# Designing a minibinder against bacterial dephospho-CoA kinase

The target is dephospho-CoA kinase from bacteria.

Target sequence: MKIIGIGGMNGSGKDTVAKYLSEKFGFLNASATEMFLEELKKRGWPPDRESKRKLSAEWRREFGLGVIVDKGVELFNADPKKYKGLAVGSLRNPGEADRVHELGGIMLWVDAEPSIRYERIQKNLAERKGTHVEENKTFEEFLAEEKAEMKHSGDAATLSMGDVKARADITLDNSANVDSFKKTIEKALAAYL

Starting binder: MPTPAEERFREKLLSVIESARANAEMREVARRLLRELEAGGSVKRLYREFATSMARQLREANR

A model of the two together, with the target as the first chain:
């Protein structure tokens, strides 16, 4: 089984990587968001930010810092002949990145030009597709928040996008178009697919 | 008195033991982990071992 963990900058299009691996290469797309929503529904909890935070903290306490990766492996094992690999998207904890490596996987980091990422985020908010609360931020405010999110903590148990990036084996640039990005994904992952 | 996490993990282990799809080695791992859980072993440690064993078995099956 191939295991690919995916982190990246907000607005980088990191979801495209997991989606493309699933559609083109037969990977299971193990979404942390979908795992949380499924469990919240099972418990009868509202699908809000507080419930997700509470569940996340509970899972890390009960199952360890690599719980999302481990649950992805569990999902793969439920039908192991169906998939050729496991993609675990939107990893925000360095403990998850460490777990990917412990299981013999690789970590990807997805980035794009800051102005492109900001534009994509603003466009997505206009389309009203998510529960994002960061509406109407200026580009300057966006950069300041990102800088704060990228600070290293040095603690694998603490959320830090900078610490996740430091664990990346491959960095992918998605500043151009989606077709160019798909070619970039294939080229970078040729040895692993 | 089992915790909710312990009960959920027990259910997962039983599911593997009873699965027609699981291979004999994975069923044996699940039985061992279930015995350790019933003996008071840590859910965190045993779940980590469970996931590691699954990943290893799936890698070897794909050789």

The structures below are predicted, and the effect of each change was inferred from how a structure prediction model judged the resulting interface; nothing here was measured.

## Helix 3 against V73 and M1

M54L and binding to the target: predicted direction downward, by a wide margin. M54 sits on the binder's helix 3, where it packed against V73, E74 and N77 on a target helix. With leucine there, the model could not place the binder reliably, so no new contacts can be read. Both side chains are hydrophobic, and the old contacts alone do not explain so large a drop. The starting design remained the incumbent.

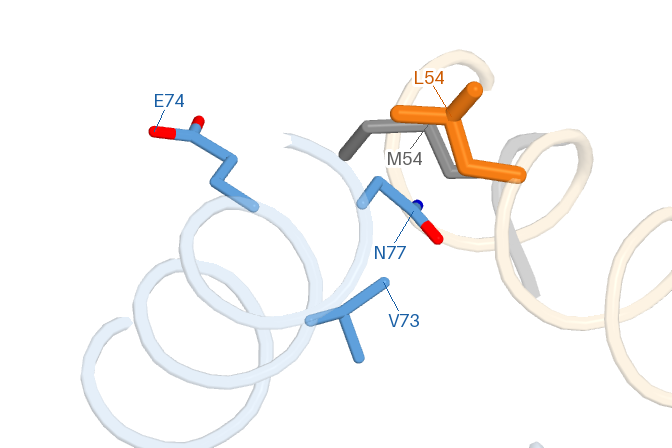
Close-up of M54L with the target's V73, E74 and N77; the old side chain is gray, the new one orange and the target's residues blue. Here and below, any dashes link polar atoms that lie close in one sampled model; only those that persist from model to model count as bonds in the text.

In our computational screen, N23S + A55V was predicted to strengthen binding, and by a large margin. N23 is in a loop of the binder and had no lasting contact with the target, either before or after the change. A55, on helix 3, only grazed the target's M1, V73 and L103. As valine it packed against all three and also reached I3. The binder's R59 gained packing on M1 and a side-chain hydrogen bond to that residue's backbone. The larger hydrophobic side chain at 55 probably helped, though the two changes were not tested apart. This design became the incumbent, carrying S23 and V55.

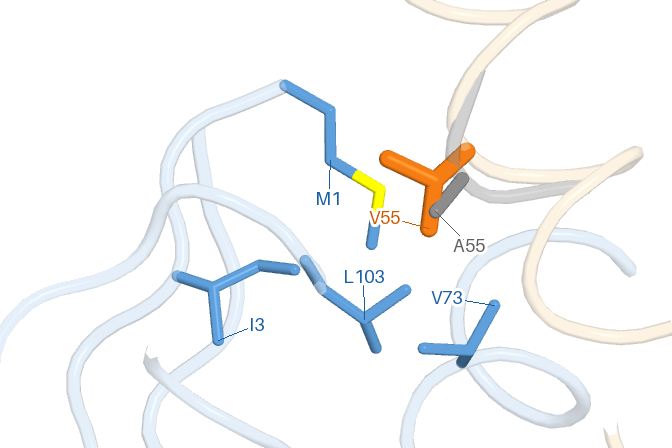
Close-up of A55V with the target's M1, I3, V73 and L103.

## Charged positions near D79 and R99

With R21Y + R48K, the predicted affinity of the binder for the target fell steeply. R21, in a binder loop, had formed a salt bridge with the target's D79; tyrosine carries no positive charge and made no lasting contact. K48, on helix 3, kept everything R48 had: a hydrogen bond from its backbone to the target's R99, packing on R99 despite the like charges, and a salt bridge with E102. The lost salt bridge at 21 may therefore have mattered, but the pair does not isolate it. The binder's F50 also lost its packing on E74. The incumbent stayed.

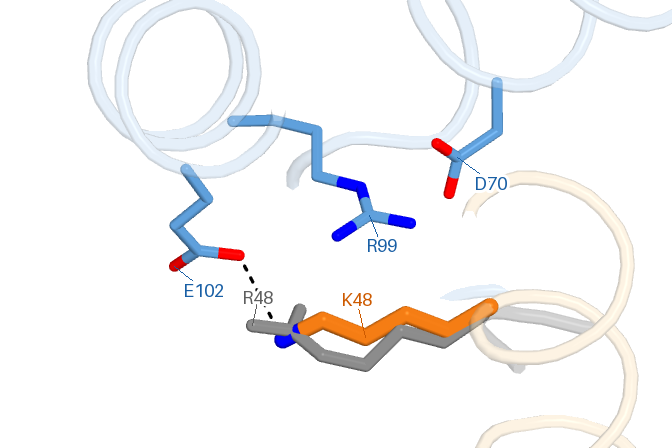
Close-up of R48K with the target's D70, R99 and E102.

## Helix 3 around V73, and helix 1 at F63

What happened to predicted binding with A51Q + V55L is that it went down, and far. A51 had packed on the target's D70, while V55 covered M1, I3, V73 and L103. The model gave no trustworthy placement for the double variant, so neither new side chain's contacts are known. Both replacements are larger than what they replaced, and crowding is a possible reason. Which of the two did the harm cannot be told. The incumbent kept A51 and V55.

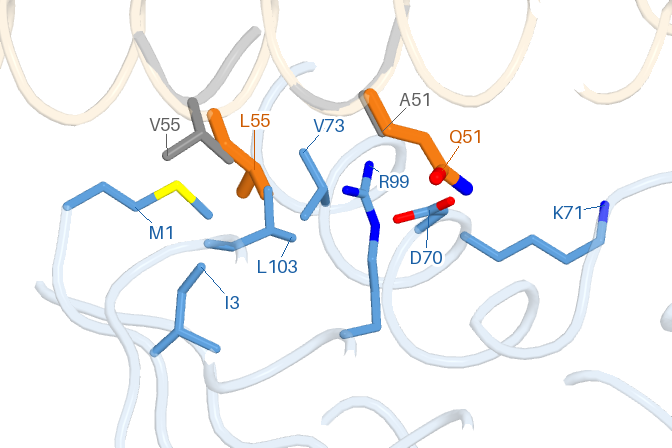
Close-up of V55L and A51Q, laid onto the earlier design's pose, with the target's M1, I3, D70, K71, V73, R99 and L103.

A51V + M54L vs. the incumbent: predicted to be stronger, by a clear margin. V51 kept the contact with D70 and added V73. L54 held on to V73 and N77 but gave up E74. Elsewhere, the binder's R8 lost a salt bridge with E58, and F50 lost its packing on E74. The extra hydrophobic contact between V51 and V73 may have outweighed those losses. M54L had looked much weaker alone on the starting design, but that design also lacked V55, so the share of each change remains open. The incumbent now carried V51 and L54 as well.

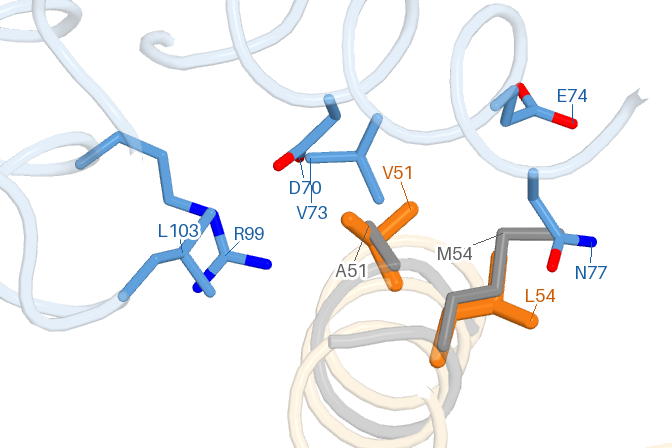
Close-up of A51V and M54L with the target's D70, V73, E74, N77, R99 and L103.

A5L + L54E and binding to the target: predicted direction downward, by a wide margin. A5, on the binder's helix 1, packed against E62 and F63, while L54 packed on V73 and N77. No dependable pose came back for the variant. Glutamate puts a negative charge where a hydrophobic side chain had faced V73, which is a likely cost, but the larger leucine at 5 changed in the same step and may share the blame. The incumbent stayed.

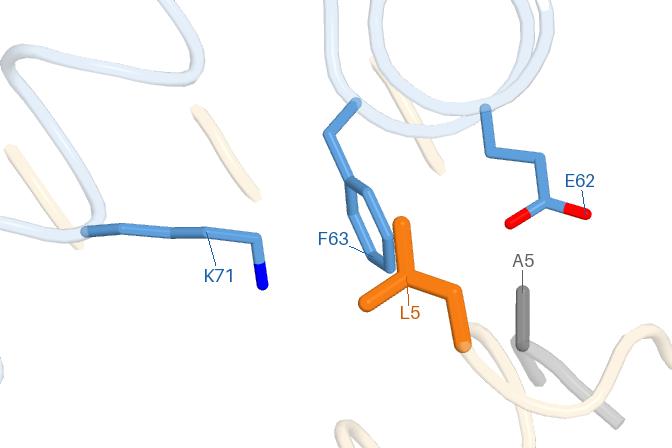
Close-up of A5L, laid onto the earlier design's pose, with the target's E62, F63 and K71.

## Y47 and T52 between two target helices

In our computational screen, Y47K + T52D was predicted to weaken binding severely. On helix 3, Y47 packed on the target's F63, D70 and E74 and hydrogen-bonded to E74; T52 hydrogen-bonded to R99. Each new residue gained a salt bridge of matching charge, K47 with E74 and D52 with R99. But K47 lost the packing on F63 and D70, and V55 lost its hold on M1. It seems that the new charge pairs did not make up for the lost packing, with the two changes still entangled. The incumbent kept Y47 and T52.

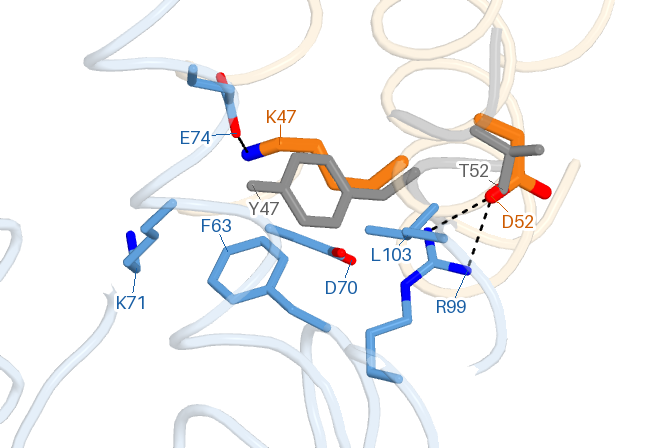
Close-up of Y47K and T52D with the target's F63, D70, K71, E74, R99 and L103.

## Around E62 and F63, and the approach to R43

With K44Y + F50M, the predicted affinity of the binder for the target dropped a long way. K44, near the start of helix 3, shared a backbone-to-backbone hydrogen bond with E62 and packed on F63 and G64. F50 made only a light contact with E74. The variant's pose was too uncertain to show what became of either position. Tyrosine swaps a flexible, charged side chain for a rigid aromatic one, which may not suit this spot, but the pair leaves that untested. The incumbent stayed.

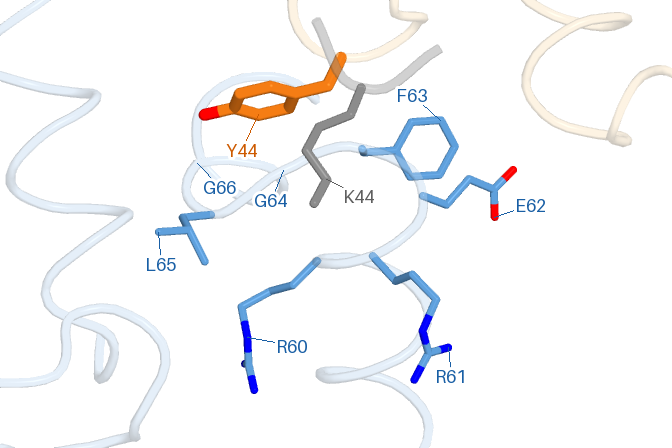
Close-up of K44Y with the target's R60, R61, E62, F63, G64, L65 and G66.

What happened to predicted binding with R8Q + R48K is that it went down sharply. R8, on helix 1, lay near the target's R43, a pairing of like charges. R48 held R99 through its backbone and E102 through a salt bridge. Removing a charge that faces another of the same sign should, if anything, ease repulsion, and lysine keeps the charge at 48. The contacts therefore do not explain the fall, and the variant had no pose firm enough to add more. R8 and R48 remained in the incumbent.

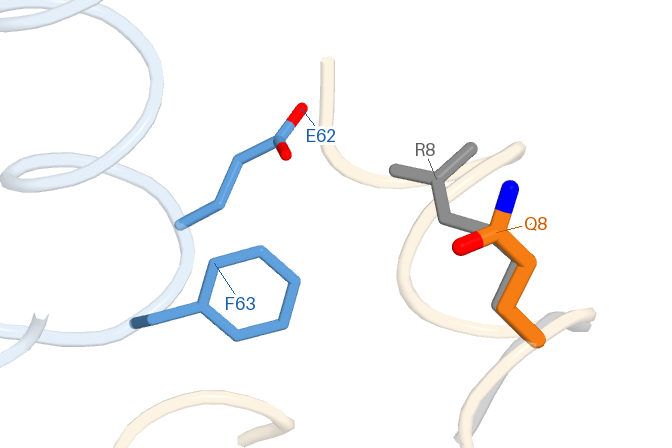
Close-up of R8Q, laid onto the earlier design's pose, with the target's E62 and F63.

## Positions 54, 44 and 50

L54N vs. the incumbent: predicted to be much weaker. This was a single change, so the loss belongs to position 54. L54 had packed on the target's V73 and N77; with asparagine the model could not settle on a binding pose. A polar side chain is a poor partner for V73, which is the likeliest reason. The incumbent kept L54.

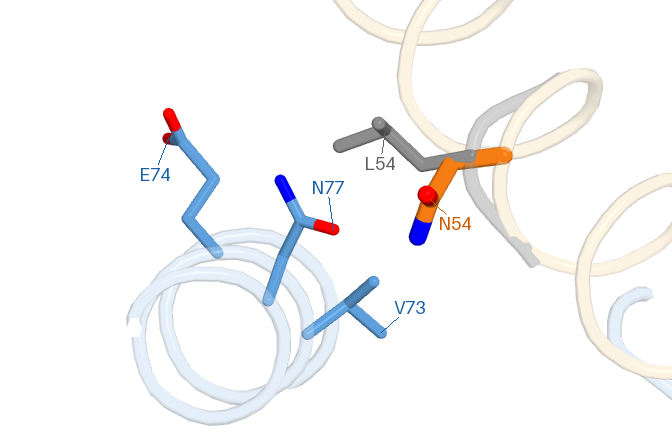
Close-up of L54N, laid onto the earlier design's pose, with the target's V73, E74 and N77.

K44F and binding to the target: predicted direction downward, by a clear margin. Here the change at 44 stood alone. F44 still packed on G64, but the packing on F63 and the backbone-to-backbone hydrogen bond with E62 were both gone. Those losses fit the weaker prediction, although it is not evident why an aromatic side chain should fail to pack on F63. The incumbent kept K44.

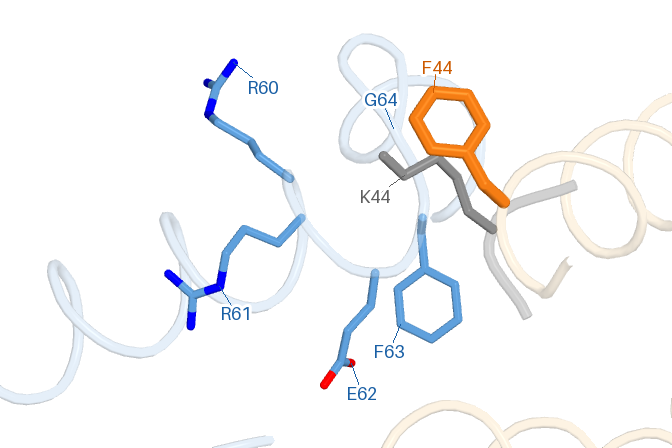
Close-up of K44F with the target's R60, R61, E62, F63 and G64.

In our computational screen, F50H was predicted to leave binding about unchanged. F50, midway along helix 3, made only glancing contact with the target's E74, and histidine made no lasting contact at all. So slight a touch probably contributed little. With nothing gained, F50 stayed in the incumbent.

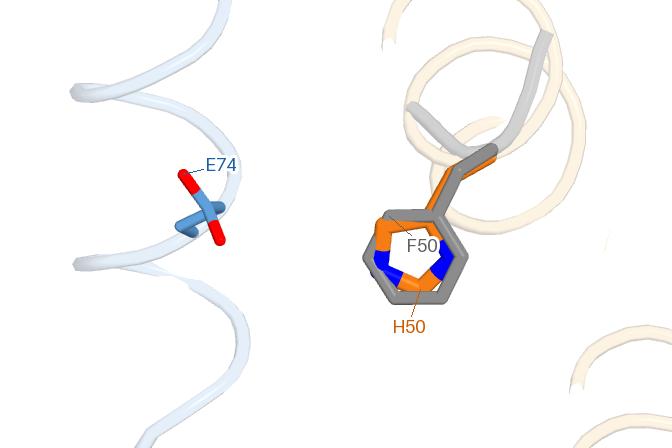
Close-up of F50H with the target's E74.

## Positions 51, 55 and 50

With V51L + V55F, the predicted affinity of the binder for the target fell steeply. V51 had packed on D70 and V73, and V55 on M1, I3, V73 and L103. The model lost confidence in how the variant docks, so the new contacts are unknown. Both replacements stay hydrophobic but are bulkier, which suggests that space is limited here, at one position or both. The incumbent kept its two valines.

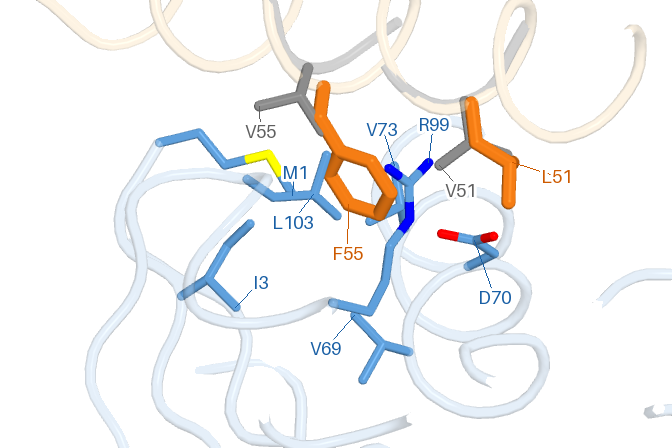
Close-up of V55F and V51L, laid onto the earlier design's pose, with the target's M1, I3, V69, D70, V73, R99 and L103.

What happened to predicted binding with F50Y is that it went up, by a clear margin. Y50 brushed against E74 just as F50 had, and no other contact with the target changed. Tyrosine adds a polar hydroxyl to the same aromatic ring, but the contacts do not show why that should help. Y50 joined the incumbent.

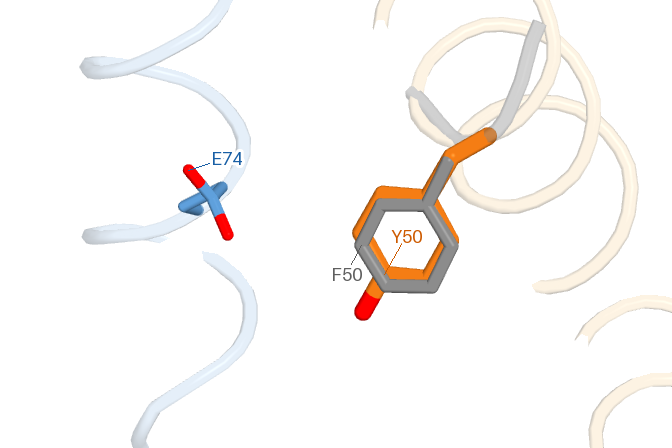
Close-up of F50Y with the target's E74.

## Y47 and its neighbours, and the loop at R63

Y47S + R48Q vs. the incumbent: predicted to be much weaker. S47 only skimmed F63, losing the packing on D70 and E74 and the hydrogen bond to E74. Q48 kept its backbone hydrogen bond to R99 but lost the packing there and the salt bridge with E102. Serine is probably too small to replace tyrosine's contacts, and glutamine has no charge to offer E102; the step does not say which loss weighed more. The incumbent stayed.

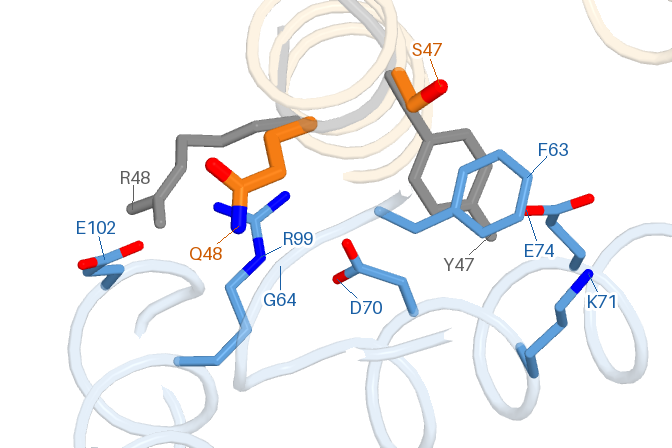
Close-up of R48Q and Y47S with the target's F63, G64, D70, K71, E74, R99 and E102.

Y47Q + T52W and binding to the target: predicted direction downward, by a wide margin. The variant's placement was too doubtful to read contacts from. Glutamine is polar but lacks the aromatic ring that had packed on F63, D70 and E74, a plausible cost. Tryptophan is far larger than the threonine that had hydrogen-bonded to R99, so it may be equally responsible. Y47 and T52 stayed in the incumbent.

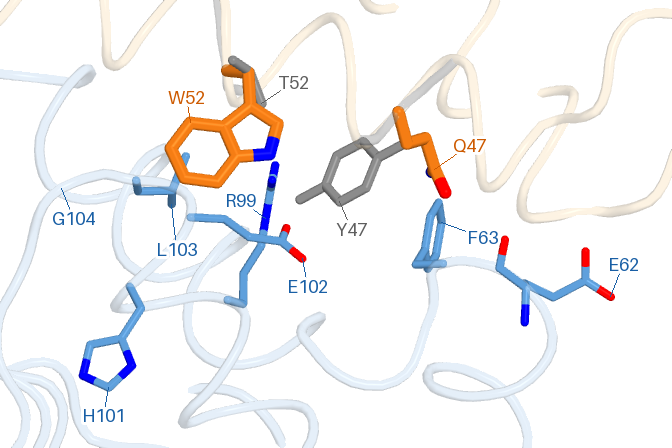
Close-up of Y47Q and T52W, laid onto the earlier design's pose, with the target's E62, F63, R99, H101, E102, L103 and G104.

In our computational screen, R63Q was predicted to leave binding about unchanged. R63 is the binder's last residue, in a loop, and neither arginine nor glutamine made a lasting contact with the target. That fits the flat result. The incumbent kept R63.

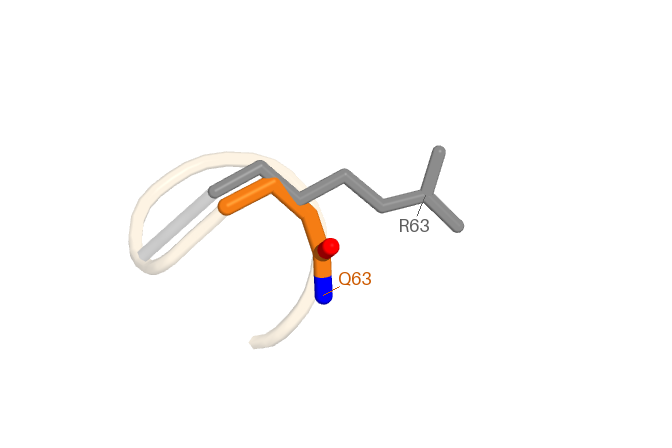
Close-up of R63Q, with no target residue close enough to be drawn.

## The resulting design

The best design overall was the incumbent that took in F50Y. It differs from the start by N23S, A51V, M54L, A55V and F50Y, and was predicted to bind far more strongly.

Final binder: MPTPAEERFREKLLSVIESARASAEMREVARRLLRELEAGGSVKRLYREYVTSLVRQLREANR

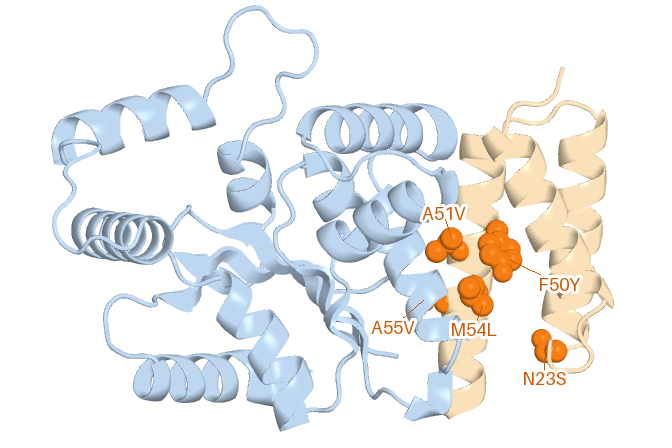
The whole final complex, with the target pale blue, the binder pale orange and the side chains that differ from the start shown as orange spheres.

## What this target wants from a binder

The predictions favor a helix that lays compact hydrophobic side chains along the target's V73, with M1, I3 and L103 beside it. Valine suited positions 51 and 55; larger replacements there came out far weaker, though always in pairs. Leucine worked at 54 once V51 and V55 were present, while asparagine alone was heavily penalized. Polar or charged groups facing V73 are best avoided.

Y47 appears to bridge F63, D70 and E74 with one aromatic, hydrogen-bonding side chain. Lysine, serine and glutamine all accompanied large losses, each alongside a second change. At 44, lysine is favored over phenylalanine, and tyrosine also fared badly in a pair.

A positive charge at 48 suits E102, but its value was never isolated. The same caution covers A5, R8, R21 and T52. K12, L58 and R59 were never varied, yet in the final model they hold E74, the M1, F76 and P80 patch, and the backbone of M1 and L103, so they are sensible to keep.

Position 50 is more forgiving: tyrosine was preferred for reasons the contacts do not reveal. Position 63 seems free to change.